Engineer: The target is a DUF7352 domain-containing protein from Pseudomonadota, possibly just one domain of it: MRIWKFPLVVTDRQSVLMPAGANLLDVQMQGDECCLWALCDEKAPLSTRHLAMYGTGNPMPDNPGKYVATFQMRGGSLVFHAFESPDLTYTGH

The starting binder is a nanobody, numbered sequentially along its chain: EVQLVESGGGLVQAGGSLRLSCAASGFTVSENIMYWYRQAPGKEREWVAAIYPSGSTDYADSVKGRFTISRDNSKNTVYLQMNSLKPEDTAVYYCNVNVIVRGEGGKRYWGQGTQVTVSS

Computed backbone of the complex, before any changes:
Amino acid sequence: MRIWKFPLVVTDRQSVLMPAGANLLDVQMQGDECCLWALCDEKAPLSTRHLAMYGTGNPMPDNPGKYVATFQMRGGSLVFHAFESPDLTYTGH
Amino acid sequence: EVQLVESGGGLVQAGGSLRLSCAASGFTVSENIMYWYRQAPGKEREWVAAIYPSGSTDYADSVKGRFTISRDNSKNTVYLQMNSLKPEDTAVYYCNVNVIVRGEGGKRYWGQGTQVTVSS
């Protein structure tokens, strides 16, 4: 098991390829790059995970998925909350 | 060296069609999630479409039914067929991949972009 870093786009929805069964640890800005850290089984085959990002105060779906992290940009003037969603198109309905 | 090169953009009238291409090198397209994003002037870059290693596809609501992502694995190339184009589709279109580097995680790569302009 090792902790790997996965760059993200700051956007509503995205998918990330990572070792199957990886445990999502945190999302933070590392300089200008938004990054996801996960505890990975290096021998596991790759699988797709789906993420959603919500700004503070934005409407939330009824079932947003599993909370991952809250991170800040622009010195704290932008705050986002990352969740793991069932798929890239999930809207919570 | 990973490279993504978009082509096929241009000026088109509303209701028209364009096909974008993304020629990839330095990794295998069929083993990765391949994306199209777009960015209009003064707006944030937004996701448009994805094609997964399985061949399954997903689309943003704003383009669903009008755009089709596909790939040709023998050419290591991804396509975006854009039909029924609207002025709001005007943007620079980017090909994107997050390539897994064993022992480190993912590295994200972007192409240079190709301009699509839809006139009314």
């Amino acid at each position: 098991m090792r902790i790997w870093k996965f760059p993200l786009v700051v956007t509503d929805r995205q998918s990330v390829l990572m070792p199957a069964g990886a445990n999502l640890l945190d999302v933070q800005m590392q300089g200008d790059e938004c990054c996801l850290w996960a505890l990975c089984d290096e021998k596991a085959p790759l699988s797709t995970r789906h993420l959603a990002m919500y700004g503070t105060g934005n409407p939330m779906p009824d079932n947003p998925g599993k909370y991952v992290a809250t991170f800040q940009m622009r010195g704290g003037s932008l705050v986002f909350h990352a969740f793991e969603s069932p798929d890239l198109t999930y809207t919570g309905h | 060296e990973v490279q993504l090169v978009e082509s096929g953009g241009g000026l088109v009238q509303a209701g028209g069609s364009l096909r974008l291409s993304c020629a990839a090198s330095g990794f295998t397209v069929s083993e990765n999630i391949m994306y199209w994003y777009r960015q209009a002037p003064g707006k944030e870059r937004e996701w448009v479409a994805a094609i997964y290693p399985s061949g399954s596809t997903d689309y943003a609501d704003s383009v669903k039914g009008r755009f089709t992502i596909s790939r040709d694995n023998s050419k290591n190339t991804v396509y975006l067929q854009m039909n029924s184009l609207k002025p709001e589709d005007t943007a620079v279109y980017y090909c994107n991949v997050n390539v897994i580097v064993r022992g480190e995680g993912g590295k994200r790569y972007w192409g240079q972009g190709t301009q699509v302009t839809v006139s009314s």

Analyst: All structures and binding outcomes here are computed predictions, not laboratory measurements.

Engineer: The first design mutates the binder's glycine 105 to serine. This CDR3 glycine only grazes the target's Trp4, Lys5 and Phe6. Does the binder bind better?

Analyst: No, it is predicted to bind far worse, and the starting design remains the running best. No reliable binding arrangement emerges. The position may lack room for a side chain, or need a backbone shape that glycine adopts most easily.

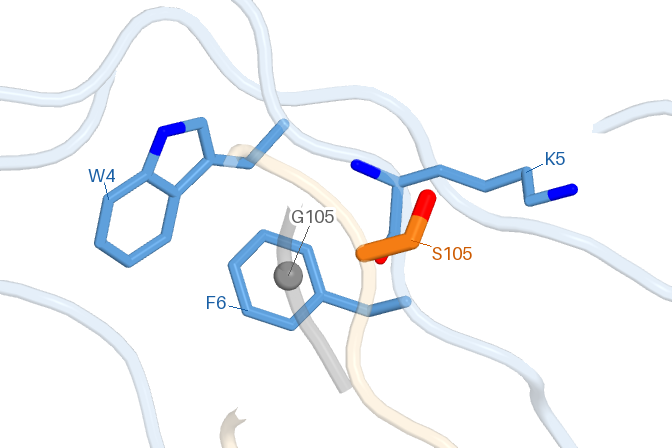
Glycine 105 to serine, laid onto the earlier pose by target Trp4, Lys5 and Phe6, with the old side chain gray, the new one orange and target residues blue. Here and below, any dashes link polar atoms that lie close in one sampled model; only those that persist from model to model count as bonds in the text.

Engineer: With the binder's glycine 105 to glutamate instead, beside the same target residues, is affinity gained or lost?

Analyst: Predicted affinity falls sharply, again without a dependable pose. A small neutral side chain and a longer acidic one both fare badly, which suggests that glycine itself matters.

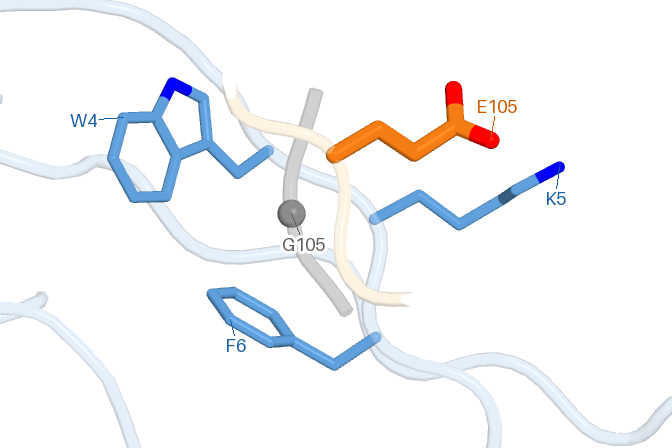
Glycine 105 to glutamate, near target Trp4, Lys5 and Phe6.

Engineer: The binder's neighboring Gly106 hydrogen-bonds to target Lys5, backbone to backbone. Does glycine 106 to serine enhance binding?

Analyst: Yes, it enhances predicted binding and becomes the running best. The backbone bond persists while the pose shifts, taking binder Tyr37 off target Val9 and binder Ile100 off target Phe6. The contacts don't explain the gain, though serine may stiffen the loop against the target's strand.

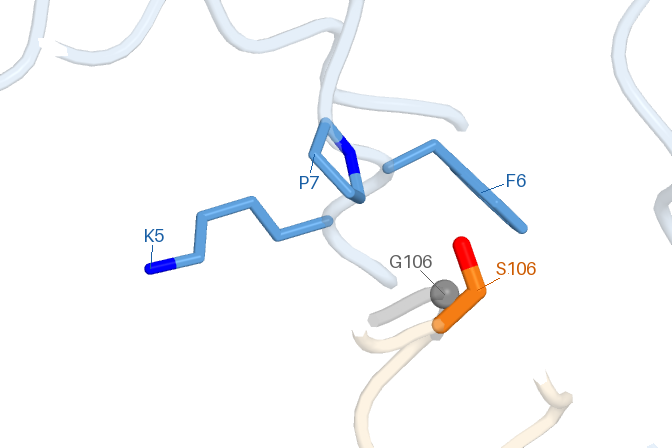
Glycine 106 to serine, near target Lys5, Phe6 and Pro7.

Engineer: Now take the binder's aspartate 58 to asparagine with arginine 108 to tyrosine. Asp58, in CDR2, rests against target Thr91. Arg108, in CDR3, lies on target Pro7 and hydrogen-bonds to the Leu8 backbone. Is binding better?

Analyst: No, modelled binding is much worse, and the binder cannot be placed with confidence. Either lost charge or the rigid new ring could be responsible.

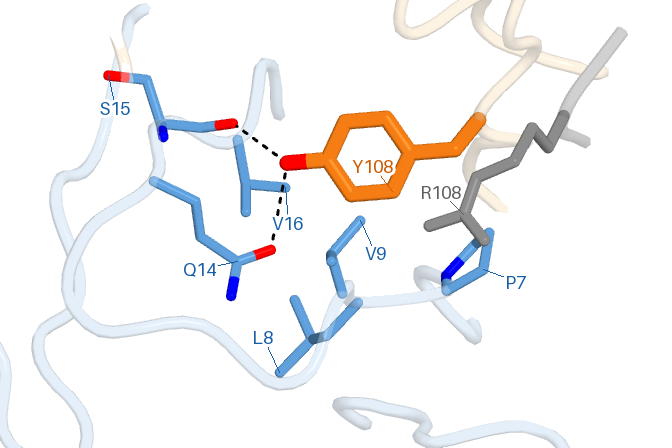
Arginine 108 to tyrosine, near target Pro7, Leu8 and Val9.

Engineer: The binder's CDR1 Tyr35 hydrogen-bonds to the backbone of target Ser15, and Gly105 still brushes target Trp4 through Phe6. Does tyrosine 35 to isoleucine with glycine 105 to aspartate gain or lose affinity?

Analyst: It loses a great deal of predicted affinity and has no trustworthy pose. Isoleucine cannot make tyrosine's hydrogen bond, but given the earlier results, replacing Gly105 might be enough alone.

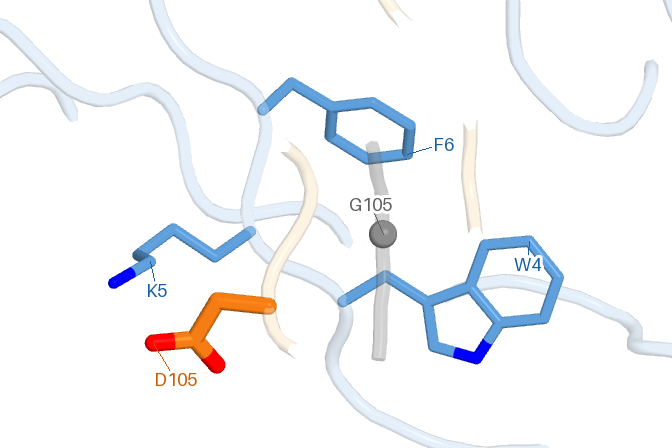
Glycine 105 to aspartate, laid onto the earlier pose by target Trp4, Lys5 and Phe6.

Engineer: In the binder's CDR3, Asn98 now just skims target Pro7, while Ser106 pairs with the Lys5 backbone. Does asparagine 98 to tyrosine with serine 106 to phenylalanine enhance binding?

Analyst: No, it greatly reduces predicted binding, leaving the pose uncertain. These large rings may crowd the loop against the target, though their effects can't be separated.

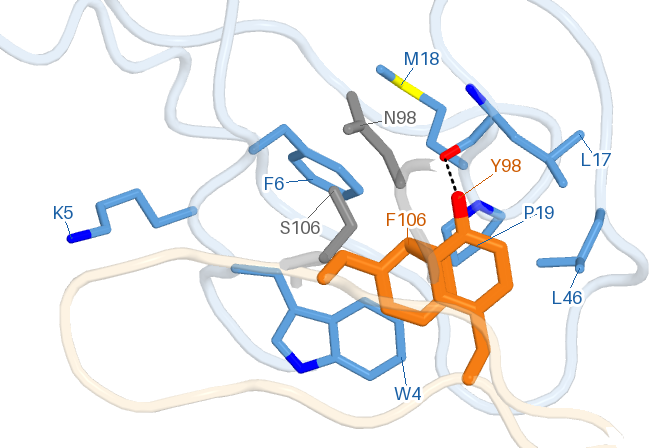
Serine 106 to phenylalanine and asparagine 98 to tyrosine, near target Lys5, Phe6 and Leu17.

Engineer: The binder's CDR2 Tyr52 hydrogen-bonds to target Ser15 and leans on Ser15 and Thr48. Its CDR3 Glu104 pairs with the target's Lys5 backbone. Does tyrosine 52 to proline with glutamate 104 to glutamine bind better?

Analyst: No, predicted binding stays about the same, so neither mutation is kept. Pro52 has no consistent target contact, and Gln104 retains the backbone bond, which needs no charge. Tyrosine's contacts seem dispensable, unless the two mutations offset each other.

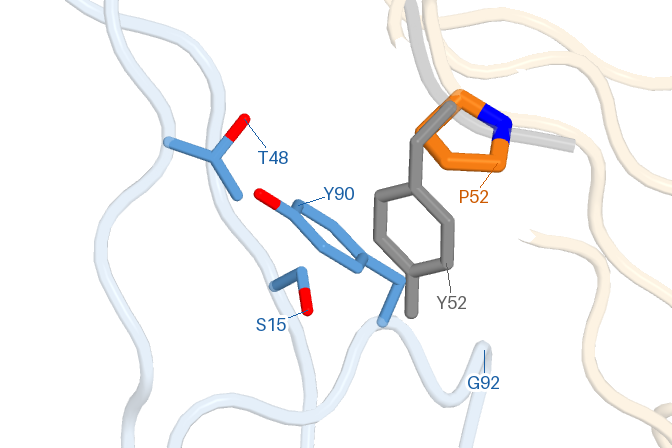
Tyrosine 52 to proline, near target Ser15, Thr48 and Tyr90.

Engineer: What about the binder's tyrosine 52 to phenylalanine alone, at that same spot by target Ser15 and Thr48? Does it gain or lose affinity?

Analyst: It gains predicted affinity and is the new running best. The hydrogen bond goes, but the ring stays against Ser15 and Thr48 and also meets target Tyr90. Possibly the hydroxyl's bond did not repay the cost of shedding water, and a nonpolar ring fits more comfortably.

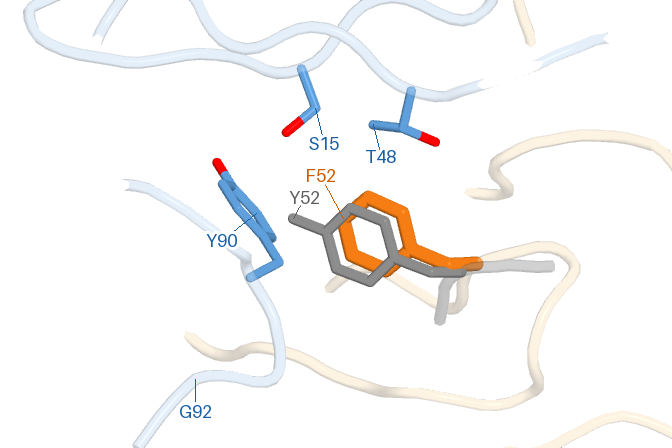
Tyrosine 52 to phenylalanine, near target Ser15, Thr48 and Tyr90.

Engineer: Besides that ring contact, the binder has CDR3 Arg102 lying against target Trp4 and hydrogen-bonding to the Glu42 backbone. Does phenylalanine 52 to arginine with arginine 102 to methionine enhance binding?

Analyst: No, computed binding drops steeply. Arg52 hydrogen-bonds to target Ser15 but gives up the ring's packing. Met102 keeps Trp4 and loses the Glu42 bond, while binder Ile33 picks up target Val16. A charge at 52 or the missing bond at 102 could be the cause.

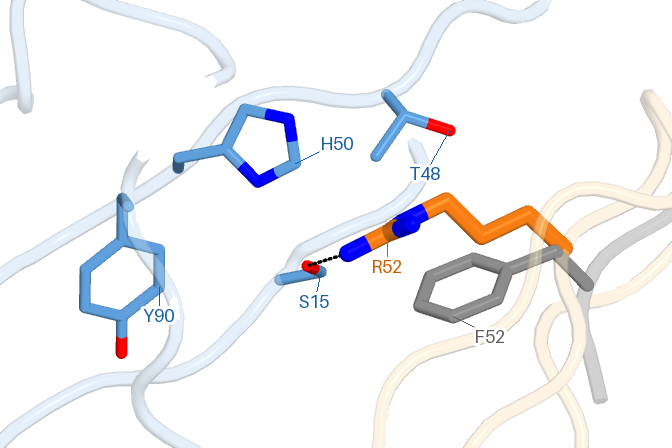
Phenylalanine 52 to arginine, near target Ser15, Thr48, His50 and Tyr90.

Engineer: Does the binder's phenylalanine 52 to isoleucine, replacing the ring beside target Ser15, Thr48 and Tyr90, improve binding?

Analyst: No, binding is predicted to be roughly unchanged, and Phe52 stays. Ile52 makes no lasting target contact, and binder Arg108 comes off target Pro7. As the proline design hinted, direct contact from this position appears optional.

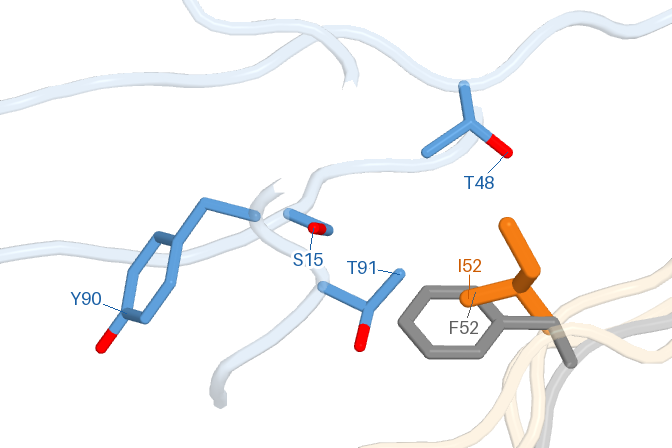
Phenylalanine 52 to isoleucine, near target Ser15, Thr48 and Tyr90.

Engineer: The binder's CDR1 Ile33 sits against target Ser15 and Leu17, and Ser106 bonds to the Lys5 backbone. Is affinity gained or lost with isoleucine 33 to phenylalanine plus serine 106 to glycine?

Analyst: Predicted affinity is lost. Gly106 keeps the backbone bond, and Phe33 adds target Val16, Thr48 and Tyr90. However, binder Phe52 leaves Ser15 and Thr48 for target Gly92, and binder Tyr35 trades its Ser15 bond for contact with target Gly92 and His93. The new ring may displace its neighbors, but this design also undoes the helpful serine.

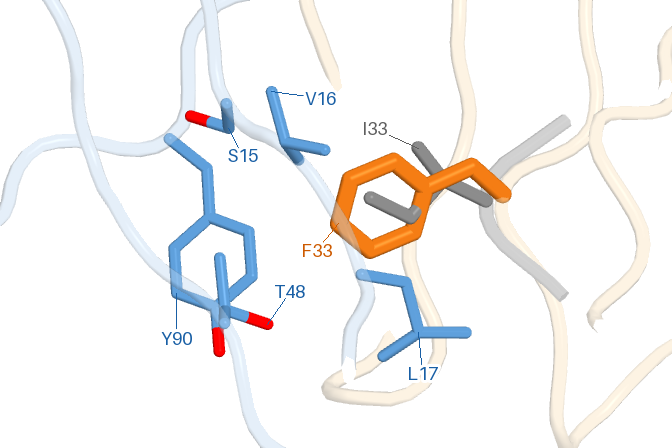
Isoleucine 33 to phenylalanine, near target Ser15, Val16, Leu17, Thr48 and Tyr90.

Engineer: In the running best, binder Asn98 hydrogen-bonds to the backbone of target Pro7. Does asparagine 98 to glutamine enhance binding?

Analyst: No, it strongly reduces predicted binding. Gln98 bonds to the target's Leu17 backbone instead, and the pose moves. Binder Tyr37 meets target Val9, binder Phe52 meets target His50, and binder Glu44 forms a salt bridge with target Arg74, while binder Arg108 leaves Pro7. The extra methylene probably gives the amide the wrong reach, and the new contacts don't compensate.

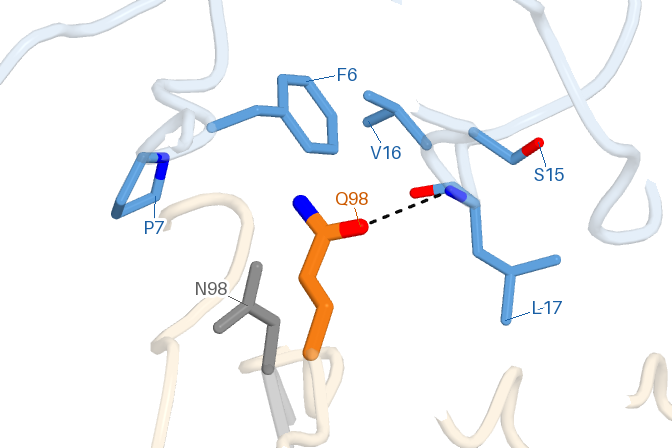
Asparagine 98 to glutamine, near target Pro7, Ser15 and Leu17.

Engineer: Take the binder's isoleucine 33 to valine, by target Ser15 and Leu17, with serine 106 to threonine, at the Lys5 backbone pairing. Does that bind better?

Analyst: No, it is expected to bind far worse, with no convincing pose. Valine may leave a gap, or threonine's branch may crowd the pairing. Neither mutation is isolated.

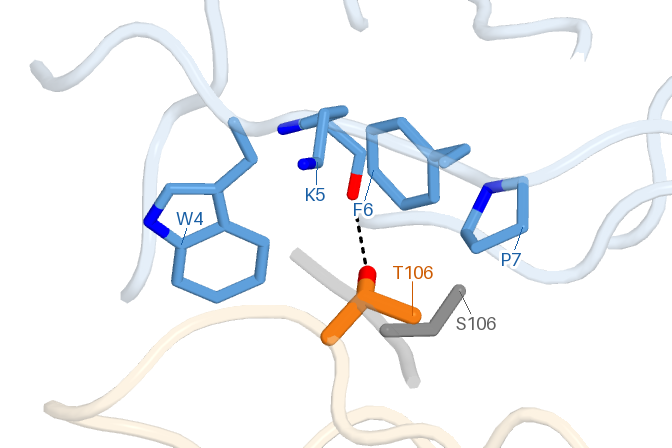
Serine 106 to threonine, near target Trp4, Lys5, Phe6 and Pro7.

Engineer: The binder's CDR3 Lys107 lightly touches target Pro7, and Arg108 contacts Pro7 and bonds to the Leu8 backbone. Does lysine 107 to arginine with arginine 108 to alanine gain or lose affinity?

Analyst: It gains predicted affinity, and both mutations join the running best. Arg107 still only grazes Pro7. Ala108 stays against Pro7 without the Leu8 bond, and binder Tyr37, in the framework, regains target Val9. A smaller residue at 108 may let the surfaces settle together, but the credit belongs to the pair.

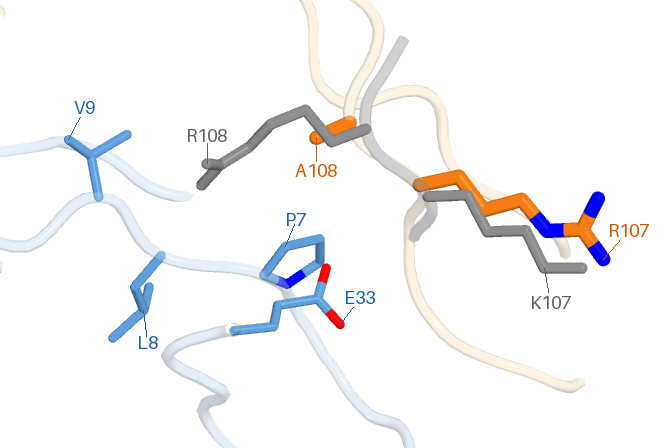
Arginine 108 to alanine and lysine 107 to arginine, near target Pro7, Leu8, Val9 and Glu33.

Engineer: Binder Ile33 now touches target Ser15, Val16 and Leu17. Does isoleucine 33 to phenylalanine by itself enhance binding?

Analyst: No, it reduces predicted binding by a wide margin. Phe33 contacts Ser15, Leu17 and Thr48, while binder Phe52 loses Ser15 and Thr48 and binder Asn98 loses its bond to target Pro7. With the mutation isolated, the ring does look too bulky to share this surface.

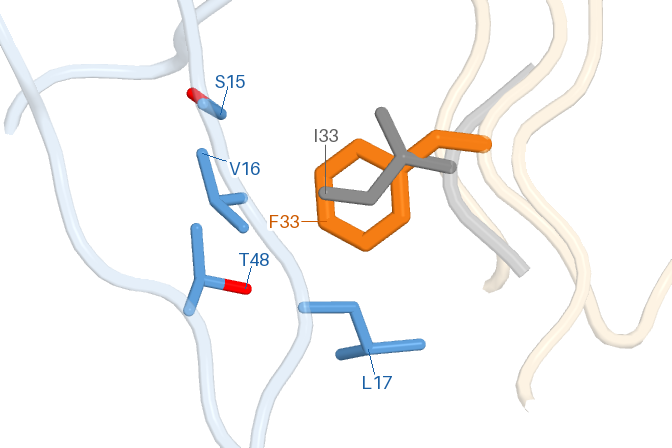
Isoleucine 33 to phenylalanine, near target Ser15, Val16, Leu17 and Thr48.

Engineer: The binder's CDR2 Ser54 has no persistent target contact, and its CDR3 Ile100 rests on target Leu46. Does serine 54 to aspartate with isoleucine 100 to valine bind better?

Analyst: Yes, predicted binding goes up, making this the running best. Asp54 also lacks a regular contact. Val100 touches target Leu17 as well as Leu46, and binder Trp47, in the framework, gains a hydrogen bond to target Asp12. Valine may nestle better between the leucines, though an indirect effect of aspartate is possible.

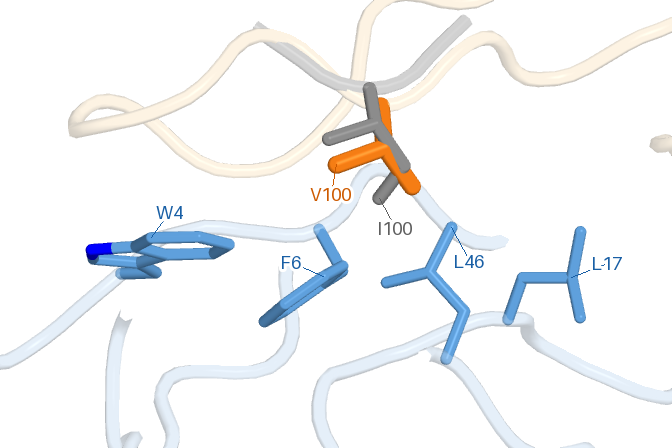
Isoleucine 100 to valine, near target Trp4, Phe6, Leu17 and Leu46.

Engineer: Which design is best overall?

Analyst: That one, which carries Phe52, Asp54, Val100, Ser106, Arg107 and Ala108. It is predicted to bind far better than the starting design, with a confidently modelled interface: EVQLVESGGGLVQAGGSLRLSCAASGFTVSENIMYWYRQAPGKEREWVAAIFPDGSTDYADSVKGRFTISRDNSKNTVYLQMNSLKPEDTAVYYCNVNVVVRGEGSRAYWGQGTQVTVSS

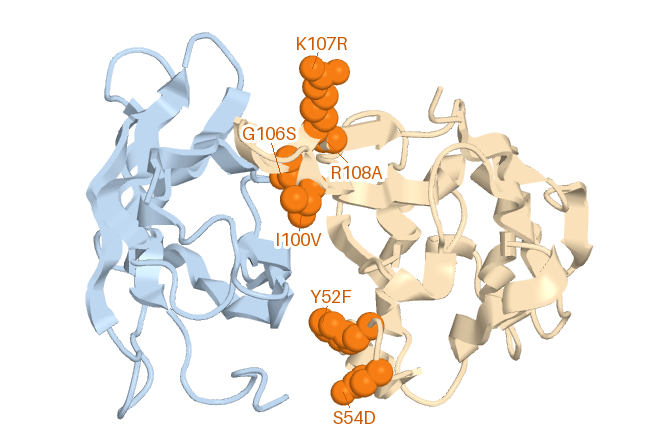
The final complex, with the target pale blue, the binder pale orange and side chains that differ from the start as orange spheres.

Engineer: What does this target want from a binder?

Analyst: The predictions favor a CDR3 that pairs with the backbone of target Lys5 through binder positions 104 and 106, with glycine at 105 and serine at 106. They favor the short amide of binder Asn98 for the target's Pro7 backbone, and binder Tyr35 supplies a hydrogen bond to the target's Ser15 backbone.

Around those bonds, they favor modestly sized nonpolar side chains: binder Ile33 on target Ser15 through Leu17, Val100 by target Leu17 and Leu46, and Ala108 on target Pro7, although the last two each arrived with another mutation. At binder position 52, phenylalanine beats tyrosine and isoleucine does about as well. Binder Tyr37 and Trp110 cover target Val9, and binder Trp47 meets target Asp12 and Arg13. That arginine also forms a salt bridge with binder Asp58 and a hydrogen bond with the binder's Tyr59 backbone, though binder Lys64 puts a like charge nearby.

The predictions argue against replacing the binder's Gly105, lengthening Asn98 or putting phenylalanine at 33. They also discourage chasing extra contacts that displace existing ones.